The site on this target, an ABM domain-containing protein, posed a problem of mixed chemistry. Its largely helical surface set small alanines and a phenylalanine among acidic and basic side chains, so a binder had to cover nonpolar patches without stranding charges away from water.

Target sequence: MTATNASSGPGFAVLYRWRLHSGSESAFIEAWSKVSGLLRSERGSLGSRLHRGADGLWYSYAQWPSAEARDVAFALGSVDPVASAQMAKAVSERFPEIVLDPVADFMLPMGADGS

Starting minibinder, 94 residues: SEELTEEEREELEEELEEILKEILEEIIEELEEEGELEDTLIEISVLLEDENGRYSLLGLEYYDDDGDAFYVSRNILGISPKKIYIFVHIYKVN

Structure prediction before any mutation:
């Protein structure tokens, strides 16, 4: 059984970077998850993934239909102000985002199993 | 169309930072007078519209009782700016 290759990727990808206060990791993960879920369900996000880097920073890879879609979604205000505040309080240092131009996609589809 | 040079972008960001600082100071003063600052998140975002009606987020800023955070989106594709929008959202968070 072979997975079907997707023929297209997202129009816009971005990598967010943070340093967190020591001990704030669980609070950040919880708040990030709430915000990211709402961005996907309410504001057109194509999803995101949170990572702890070996360099001590935290990284969120995110996908959107376009840069404009993401920019407008953020300009509409917080999807969950309590969660946004919780994220902000957990962050000790914020870094500029890194815009990524999608070029090729060989990722396995999420949820592929013995199908 | 006339895309911003890096120097022009830096100048715009400096001007916007000054404007945003003044706006934030006024909001904080008001909230402190009302005794509401501790329970408040202030979100300030800056959106550029280019001559084709496309939008780019130039910056996003939060303020709460523990400190400030600032987020600036750099658009490497270049922009021919037509309008700048500043949005302020004030939320009760407790």
């Amino acid at each position: 059984m072979t997975a079907t290759n997707a023929s297209s990727g997202p129009g816009f990808a971005v990598l967010y970077r943070w340093r967190l206060h020591s001990g704030s990791e669980s609070a950040f993960i919880e708040a990030w998850s709430k915000v990211s879920g709402l961005l996907r369900s309410e504001r057109g996000s194509l999803g995101s993934r949170l990572h702890r880097g070996a360099d001590g920073l935290w990284y969120s890879y995110a996908q959107w239909p376009s840069a404009e879609a993401r920019d407008v979604a953020f300009a509409l205000g917080s999807v969950d102000p309590v969660a946004s505040a919780q994220m902000a309080k957990a962050v000790s240092e914020r870094f500029p985002e890194i815009v990524l131009d999608p070029v090729a996609d060989f990722m396995l589809p999420m949820g592929a199993d013995g199908s | 169309s006339e895309e911003l040079t890096e120097e022009e972008r830096e100048e715009l960001e400096e001007e916007l930072e000054e404007i945003l600082k003044e706006i934030l100071e006024e909001i904080i003063e008001e909230l402190e007078e009302e005794g509401e600052l501790e329970d408040t998140l202030i979100e300030i975002s800056v959106l550029l519209e280019d001559e084709n009606g496309r939008y780019s987020l130039l910056g996003l800023e939060y303020y709460d009782d523990d400190g400030d955070a600032f987020y600036v989106s750099r658009n490497i594709l270049g922009i021919s700016p037509k309008k700048i929008y500043i949005f302020v959202h004030i939320y009760k968070v407790n």

All structures and effects on binding described here came from computational prediction rather than laboratory testing. Each variant was built on and compared with the incumbent, the best design to that point. Residues belong to the binder unless labelled as the target's.

## Variant 1: Phe87

Asparagine was put in place of Phe87, which lay against target Ala75 from strand 4. According to the prediction, this made the binder better at holding the target, and it became the incumbent. Asn87 only grazed that alanine, suggesting that a large hydrophobic ring was unnecessary there.

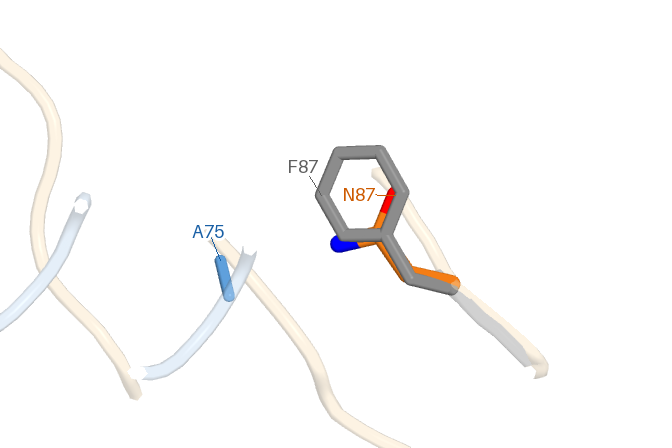
Asparagine (orange) in place of Phe87 (gray), with target Ala75 (blue). Only one of the repeated predictions is pictured each time, with dashes for its possible hydrogen bonds; the text follows the consensus of the predictions, so the two can differ.

## Variant 2: Tyr91

Lysine took the place of Tyr91, a strand 4 residue that contacted target Ser78 and Pro81 and hydrogen-bonded to the serine's backbone. The computed verdict was strongly destabilizing for binding, and it was discarded. No reliable pose emerged; a flexible, charged chain probably could not reproduce the ring's packing.

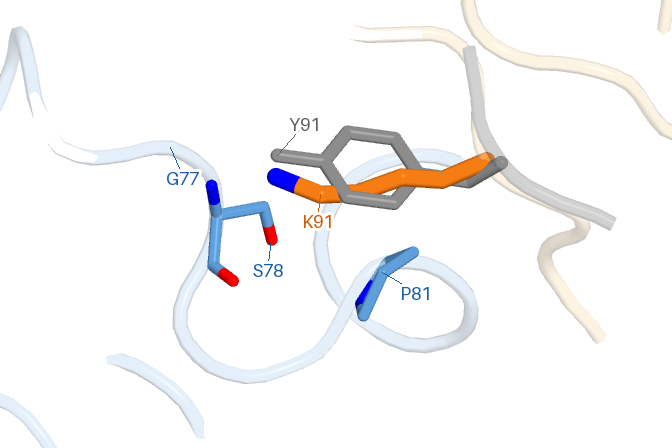
Lysine in place of Tyr91, overlaid on the earlier pose, with target Gly77, Ser78 and Pro81.

## Variant 3: Tyr62, Ala69, Arg74, Val93

Phenylalanine stood in place of Tyr62, threonine of Ala69, asparagine of Arg74 and leucine of Val93. Tyr62 had touched target Ser84, Val93 target Pro81 and Val82, and Arg74, faintly, target Glu97. From what the model said, the set likely diminished binding greatly, and it was dropped. Leu93 added target Ala85, but Phe62 disengaged and Leu60 left target Phe74. No single substitution could be blamed.

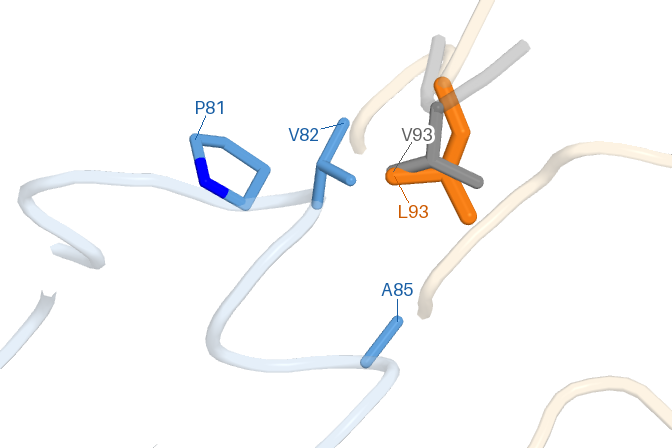
Leucine in place of Val93, with target Pro81, Val82 and Ala85.

## Variant 4: Asp68

Asparagine was put in place of Asp68, which had no steady target partner on strand 3. The modelled variant looked like a better binder than the incumbent and succeeded it. Asn68 had no partner either, but Glu61 formed a salt bridge with target Arg94 and Tyr63 met target Ala85, while some other packing lapsed. Removing a charge from an acidic stretch may have helped indirectly.

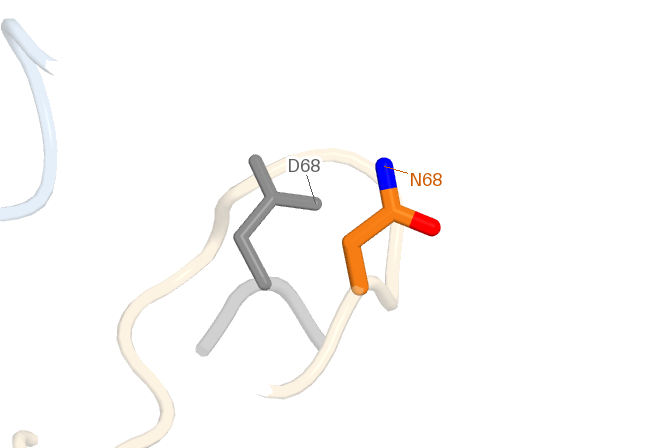
Asparagine in place of Asp68, with no target residue close enough to draw.

## Variant 5: Tyr55, Gly59, Gly67, Arg74

Phenylalanine went in place of both Tyr55 and Gly59, isoleucine of Gly67 and proline of Arg74. Tyr55 had rested on target Glu68, and Arg74 had brushed target Glu97 and Val99. Carrying these, the binder was predicted to bind better, and all were kept. Phe59 met target Phe74, Ile67 made a backbone hydrogen bond to target Arg94, and loop residue Pro74 settled against target Phe12, Ala67 and Val99; Phe55 made only light contact. Added nonpolar burial plausibly contributed, though no substitution was isolated.

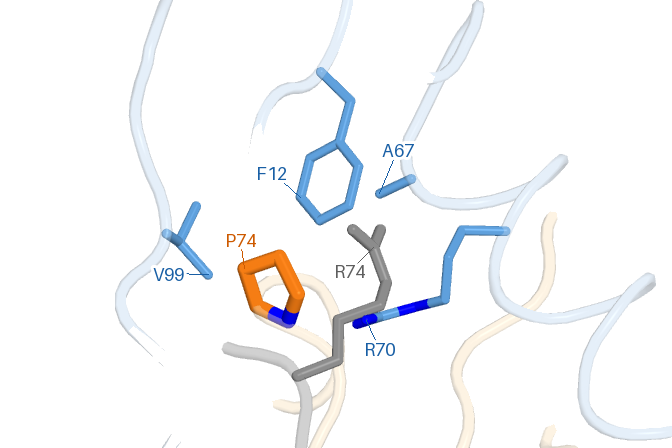
Proline in place of Arg74, with the old binder overlaid on the new pose beside target Phe12, Ala67, Arg70 and Val99.

## Variant 6: Leu57

Glycine took the place of Leu57, which lay against target Asp71 and Phe74 from strand 2. So edited, the binder was expected to bind more strongly and became the incumbent. Gly57 only skimmed the aspartate, while Phe55 gained target Glu68 and His89 target Leu76. Losing the side chain perhaps let the sheet sit closer.

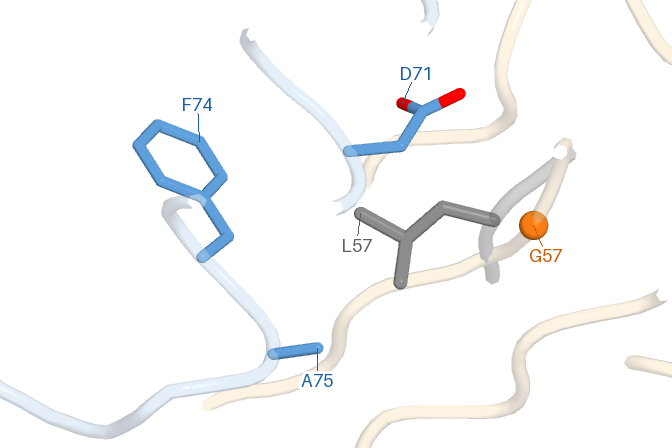
Glycine in place of Leu57, with target Asp71, Phe74 and Ala75.

## Variant 7: Asp64

Asparagine was put in place of Asp64, a loop residue without lasting target contact. According to the prediction, this made the binder far worse at holding the target, so aspartate stayed. The complex could not be placed with confidence, and the earlier contacts offered no explanation.

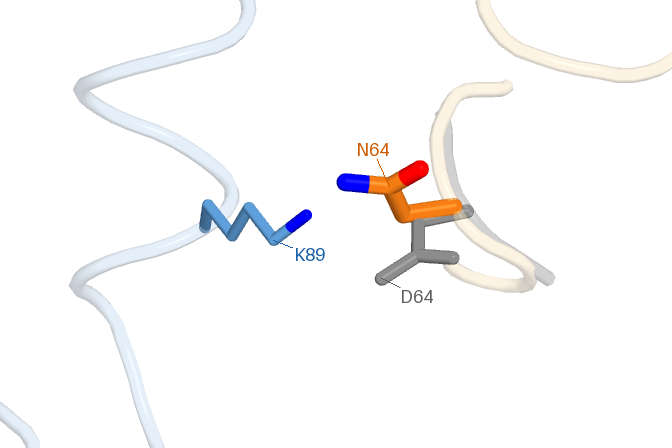
Asparagine in place of Asp64, overlaid on the earlier pose, with target Lys89.

## Variant 8: Glu61

Glutamine stood in place of Glu61, which grazed target Ser84 from strand 2. The computed verdict was about neutral for binding, and the incumbent remained. Gln61 lightly touched target Ser84 and Ala88, suggesting a peripheral position where charge mattered little.

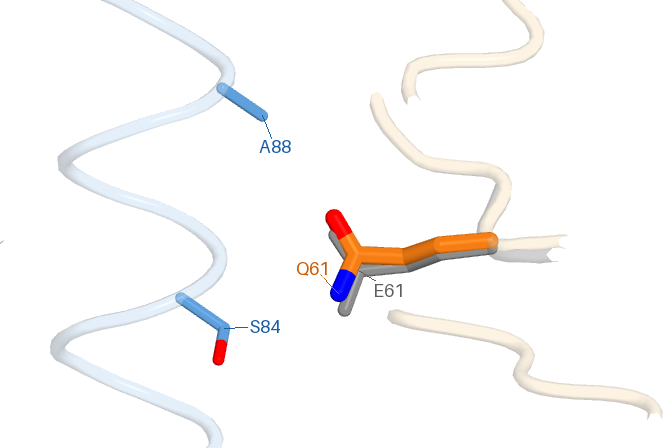
Glutamine in place of Glu61, with target Ser84 and Ala88.

## Variant 9: Leu20, Ala69, Val72, His89

Methionine went in place of Leu20, serine of Ala69, isoleucine of Val72 and phenylalanine of His89. Only His89 had made substantial contact, with target Leu76 and Gly77. From what the model said, the set likely had little effect on binding, and it was not kept. Phe89 additionally reached target Ala75, while Tyr71 exchanged target Tyr16 for target Arg70, apparently without net benefit.

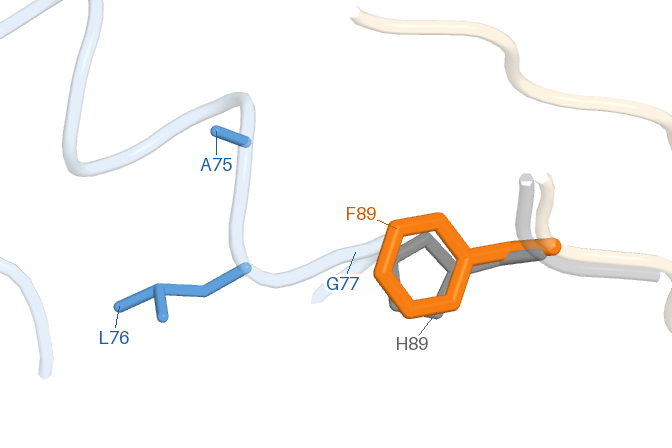
Phenylalanine in place of His89, with target Ala75, Leu76 and Gly77.

## Variant 10: Ser56, Ile67, Tyr71, Ser73

Asparagine was put in place of Ser56, aspartate of both Ile67 and Tyr71, and arginine of Ser73. Tyr71 had covered target Tyr16, Phe74 and Glu97, and Ser73 had hydrogen-bonded to target Asp71. The modelled variant looked like a worse binder and was set aside. Arg73 formed salt bridges with target Asp71 and Glu97 but approached target Arg70; the new aspartate at 71 neared target Glu97, and position 67 lost its backbone bond. Like-charge repulsion and lost ring packing may have outweighed the gains.

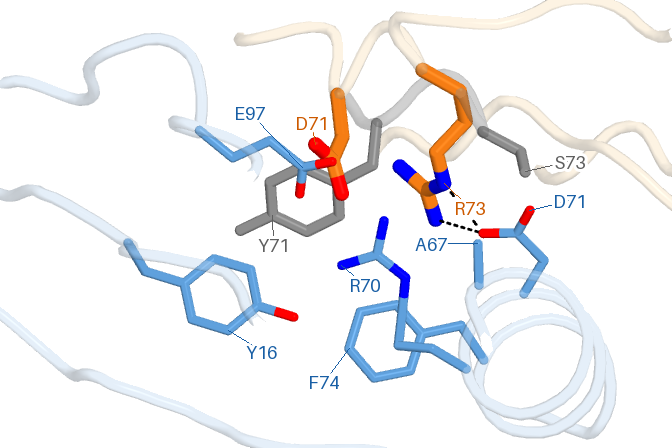
Arginine in place of Ser73 and aspartate in place of Tyr71, with target Arg70, Asp71, Phe74 and Glu97.

## Variant 11: Ala69

Leucine took the place of Ala69, which brushed target Arg94 from strand 3. Carrying it, the binder was predicted to bind far worse, and alanine stayed. No dependable pose was found, possibly because the position lacked room for a branched side chain.

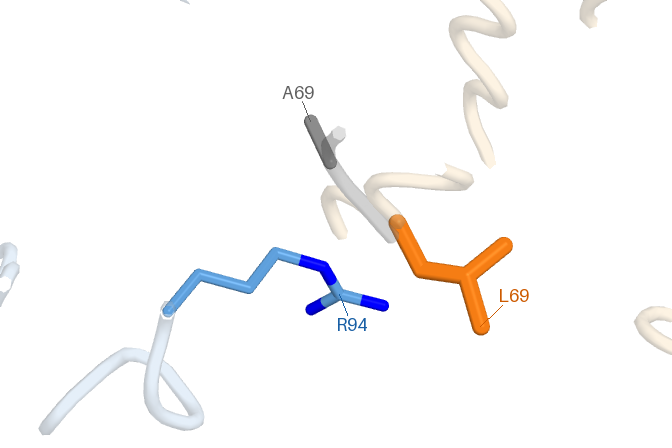
Leucine in place of Ala69, overlaid on the earlier pose, with target Arg94.

## Variant 12: Arg54, Phe59, Tyr91

Lysine stood in place of Arg54, leucine of Phe59 and tryptophan of Tyr91. These had respectively grazed target Glu68, contacted target Phe74, and engaged target Ser78 and Pro81. So edited, the binder was expected to bind about as strongly, and the incumbent remained. Leu59 retained its partner; Trp91 lost the hydrogen bond but kept the packing and added target Gly77. Similar chemistry seemed sufficient at both positions.

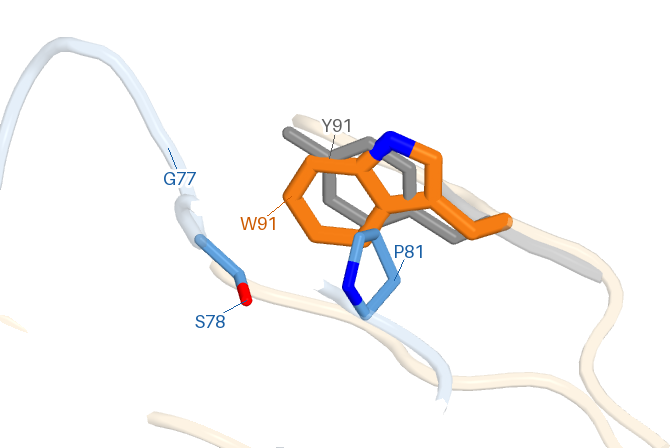
Tryptophan in place of Tyr91, with target Gly77, Ser78 and Pro81.

## Variant 13: Phe59, Ala69, Phe70, Tyr71

Threonine went in place of both Phe59 and Tyr71, valine of Ala69 and tyrosine of Phe70. The first pair had shared target Phe74; the others had skimmed target Arg94. According to the prediction, the binder became far worse at holding the target, and the set was rejected. No trustworthy pose remained. Removing two rings or crowding position 69 could have been responsible.

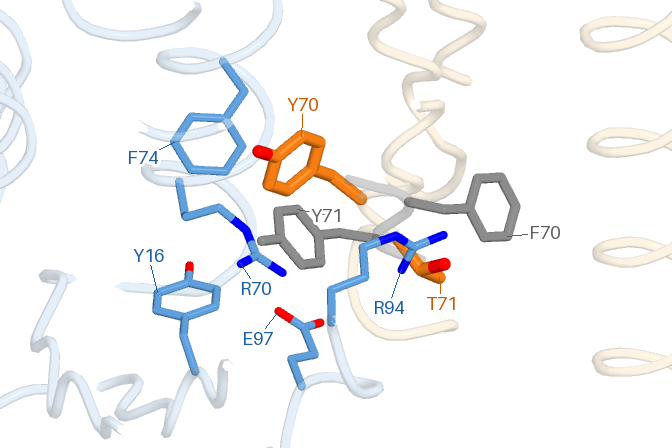
Threonine in place of Tyr71 and tyrosine in place of Phe70, overlaid on the earlier pose, with target Tyr16, Arg70, Phe74, Arg94 and Glu97.

## Variant 14: Asp65, Ala69, Leu77

Glycine was put in place of Asp65, serine of Ala69 and arginine of Leu77. Only Ala69 had touched the target, faintly, at its Arg94. The computed verdict was stabilizing for binding, and the variant became the incumbent. None of the new residues held a contact, but Asn68 packed against target Arg94 as Ile67 lost its bond there, and Tyr71 moved from target Tyr16 to target Arg70. The benefit was presumably indirect.

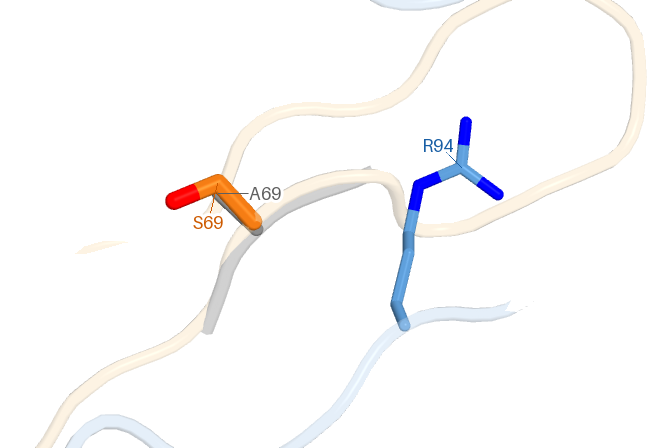
Serine in place of Ala69, with target Arg94.

## Variant 15: Arg54, Tyr71, Asn87

Lysine stood in place of both Arg54 and Tyr71, and tryptophan of Asn87. Tyr71 had spanned target Arg70, Phe74 and Glu97; the others made marginal contacts. From what the model said, the set likely diminished binding greatly, and it was dropped. Trp87 lay against target Ala75, but Lys71 merely grazed target Glu97. Losing the tyrosine ring was a plausible cause.

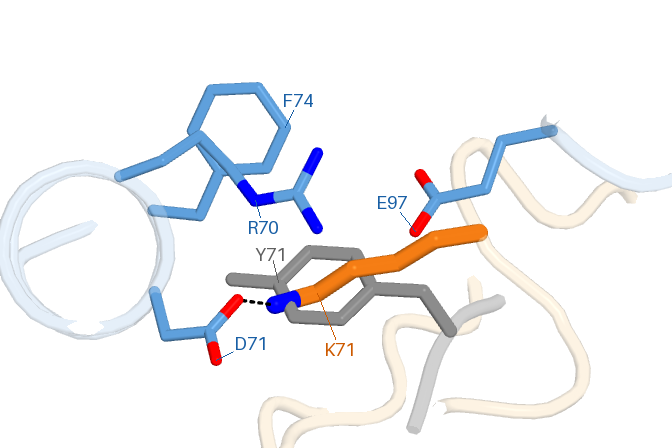
Lysine in place of Tyr71, with target Arg70, Asp71, Phe74 and Glu97.

## Variant 16: Phe55, Ile67, Pro74, His89

Asparagine went in place of Phe55, serine of Ile67, tyrosine of Pro74 and threonine of His89. Phe55 had engaged target Glu68 and Val72, Pro74 its nonpolar patch, and His89 target Gly77. The modelled variant looked like a far worse binder and was discarded. The pose shifted: Asn55 hydrogen-bonded to target Glu68 but lost the valine, Tyr74 left the patch, and Thr89 disengaged. A new salt bridge from Arg77 to target Asp71 apparently could not offset the lost packing.

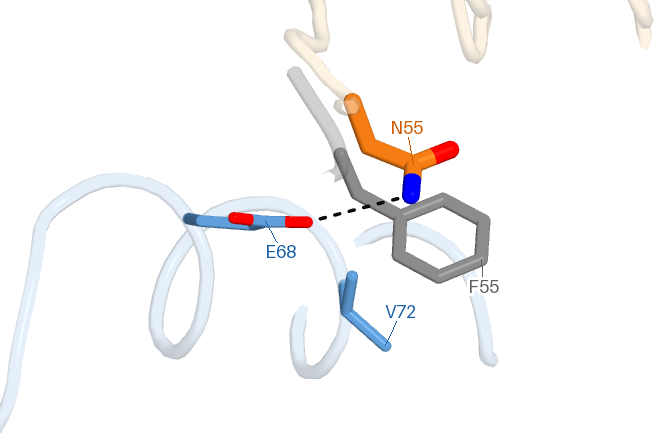
Asparagine in place of Phe55, with target Glu68 and Val72.

## Variant 17: Gly57, Phe59, Asn68, Pro74

Valine was put in place of Gly57, arginine of both Phe59 and Pro74, and aspartate of Asn68. Gly57 and Asn68 had made backbone hydrogen bonds to target Asp71 and Arg94, respectively; the others supplied nonpolar packing. Carrying these, the binder was predicted to bind far worse, and the incumbent stood. Both bonds disappeared, although Arg59 still touched target Phe74. Arg74 paired with target Asp71 but abandoned target Phe12 and Val99, probably a poor exchange.

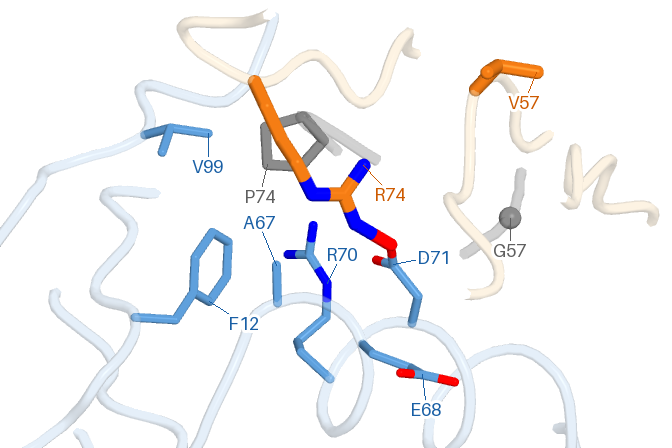
Arginine in place of Pro74 and valine in place of Gly57, with target Phe12, Ala67, Asp71 and Val99.

## The resulting design

Variant 14 was the best overall, accumulating the substitutions of variants 1, 4, 5, 6 and 14. It was predicted to bind far better than the start, through a confidently modelled interface.

Final sequence: SEELTEEEREELEEELEEILKEILEEIIEELEEEGELEDTLIEISVLLEDENGRFSGLFLEYYDGDINSFYVSPNIRGISPKKIYINVHIYKVN

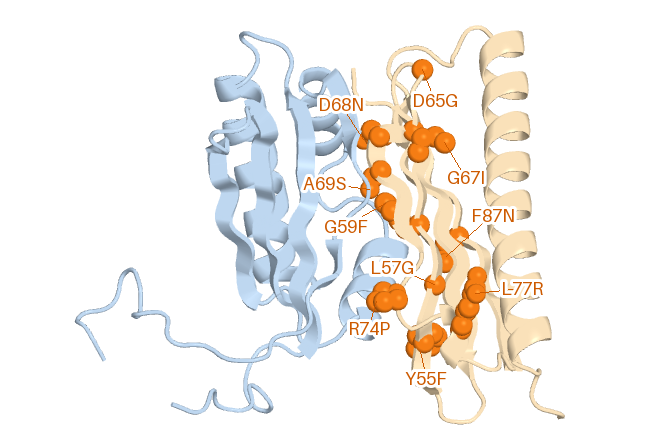
The final complex, with the target pale blue, the binder pale orange and side chains differing from the start as orange spheres.

The predictions favored a sheet presenting rings and nonpolar groups: Tyr71 and phenylalanine or leucine at 59 against target Phe74, Pro74 against target Phe12, Ala67 and Val99, and Phe55 against target Glu68 and Val72, although these preferences rested on combined substitutions. They also favored an aromatic residue at 91 beside target Ser78 and Pro81, glycine at 57, alanine or serine at 69, asparagine at 68 and 87, and retention of Asp64. They argued against branched side chains at 69 and against exchanging the packing residues at 71, 74 or 91 for charged ones, even where new salt bridges appeared.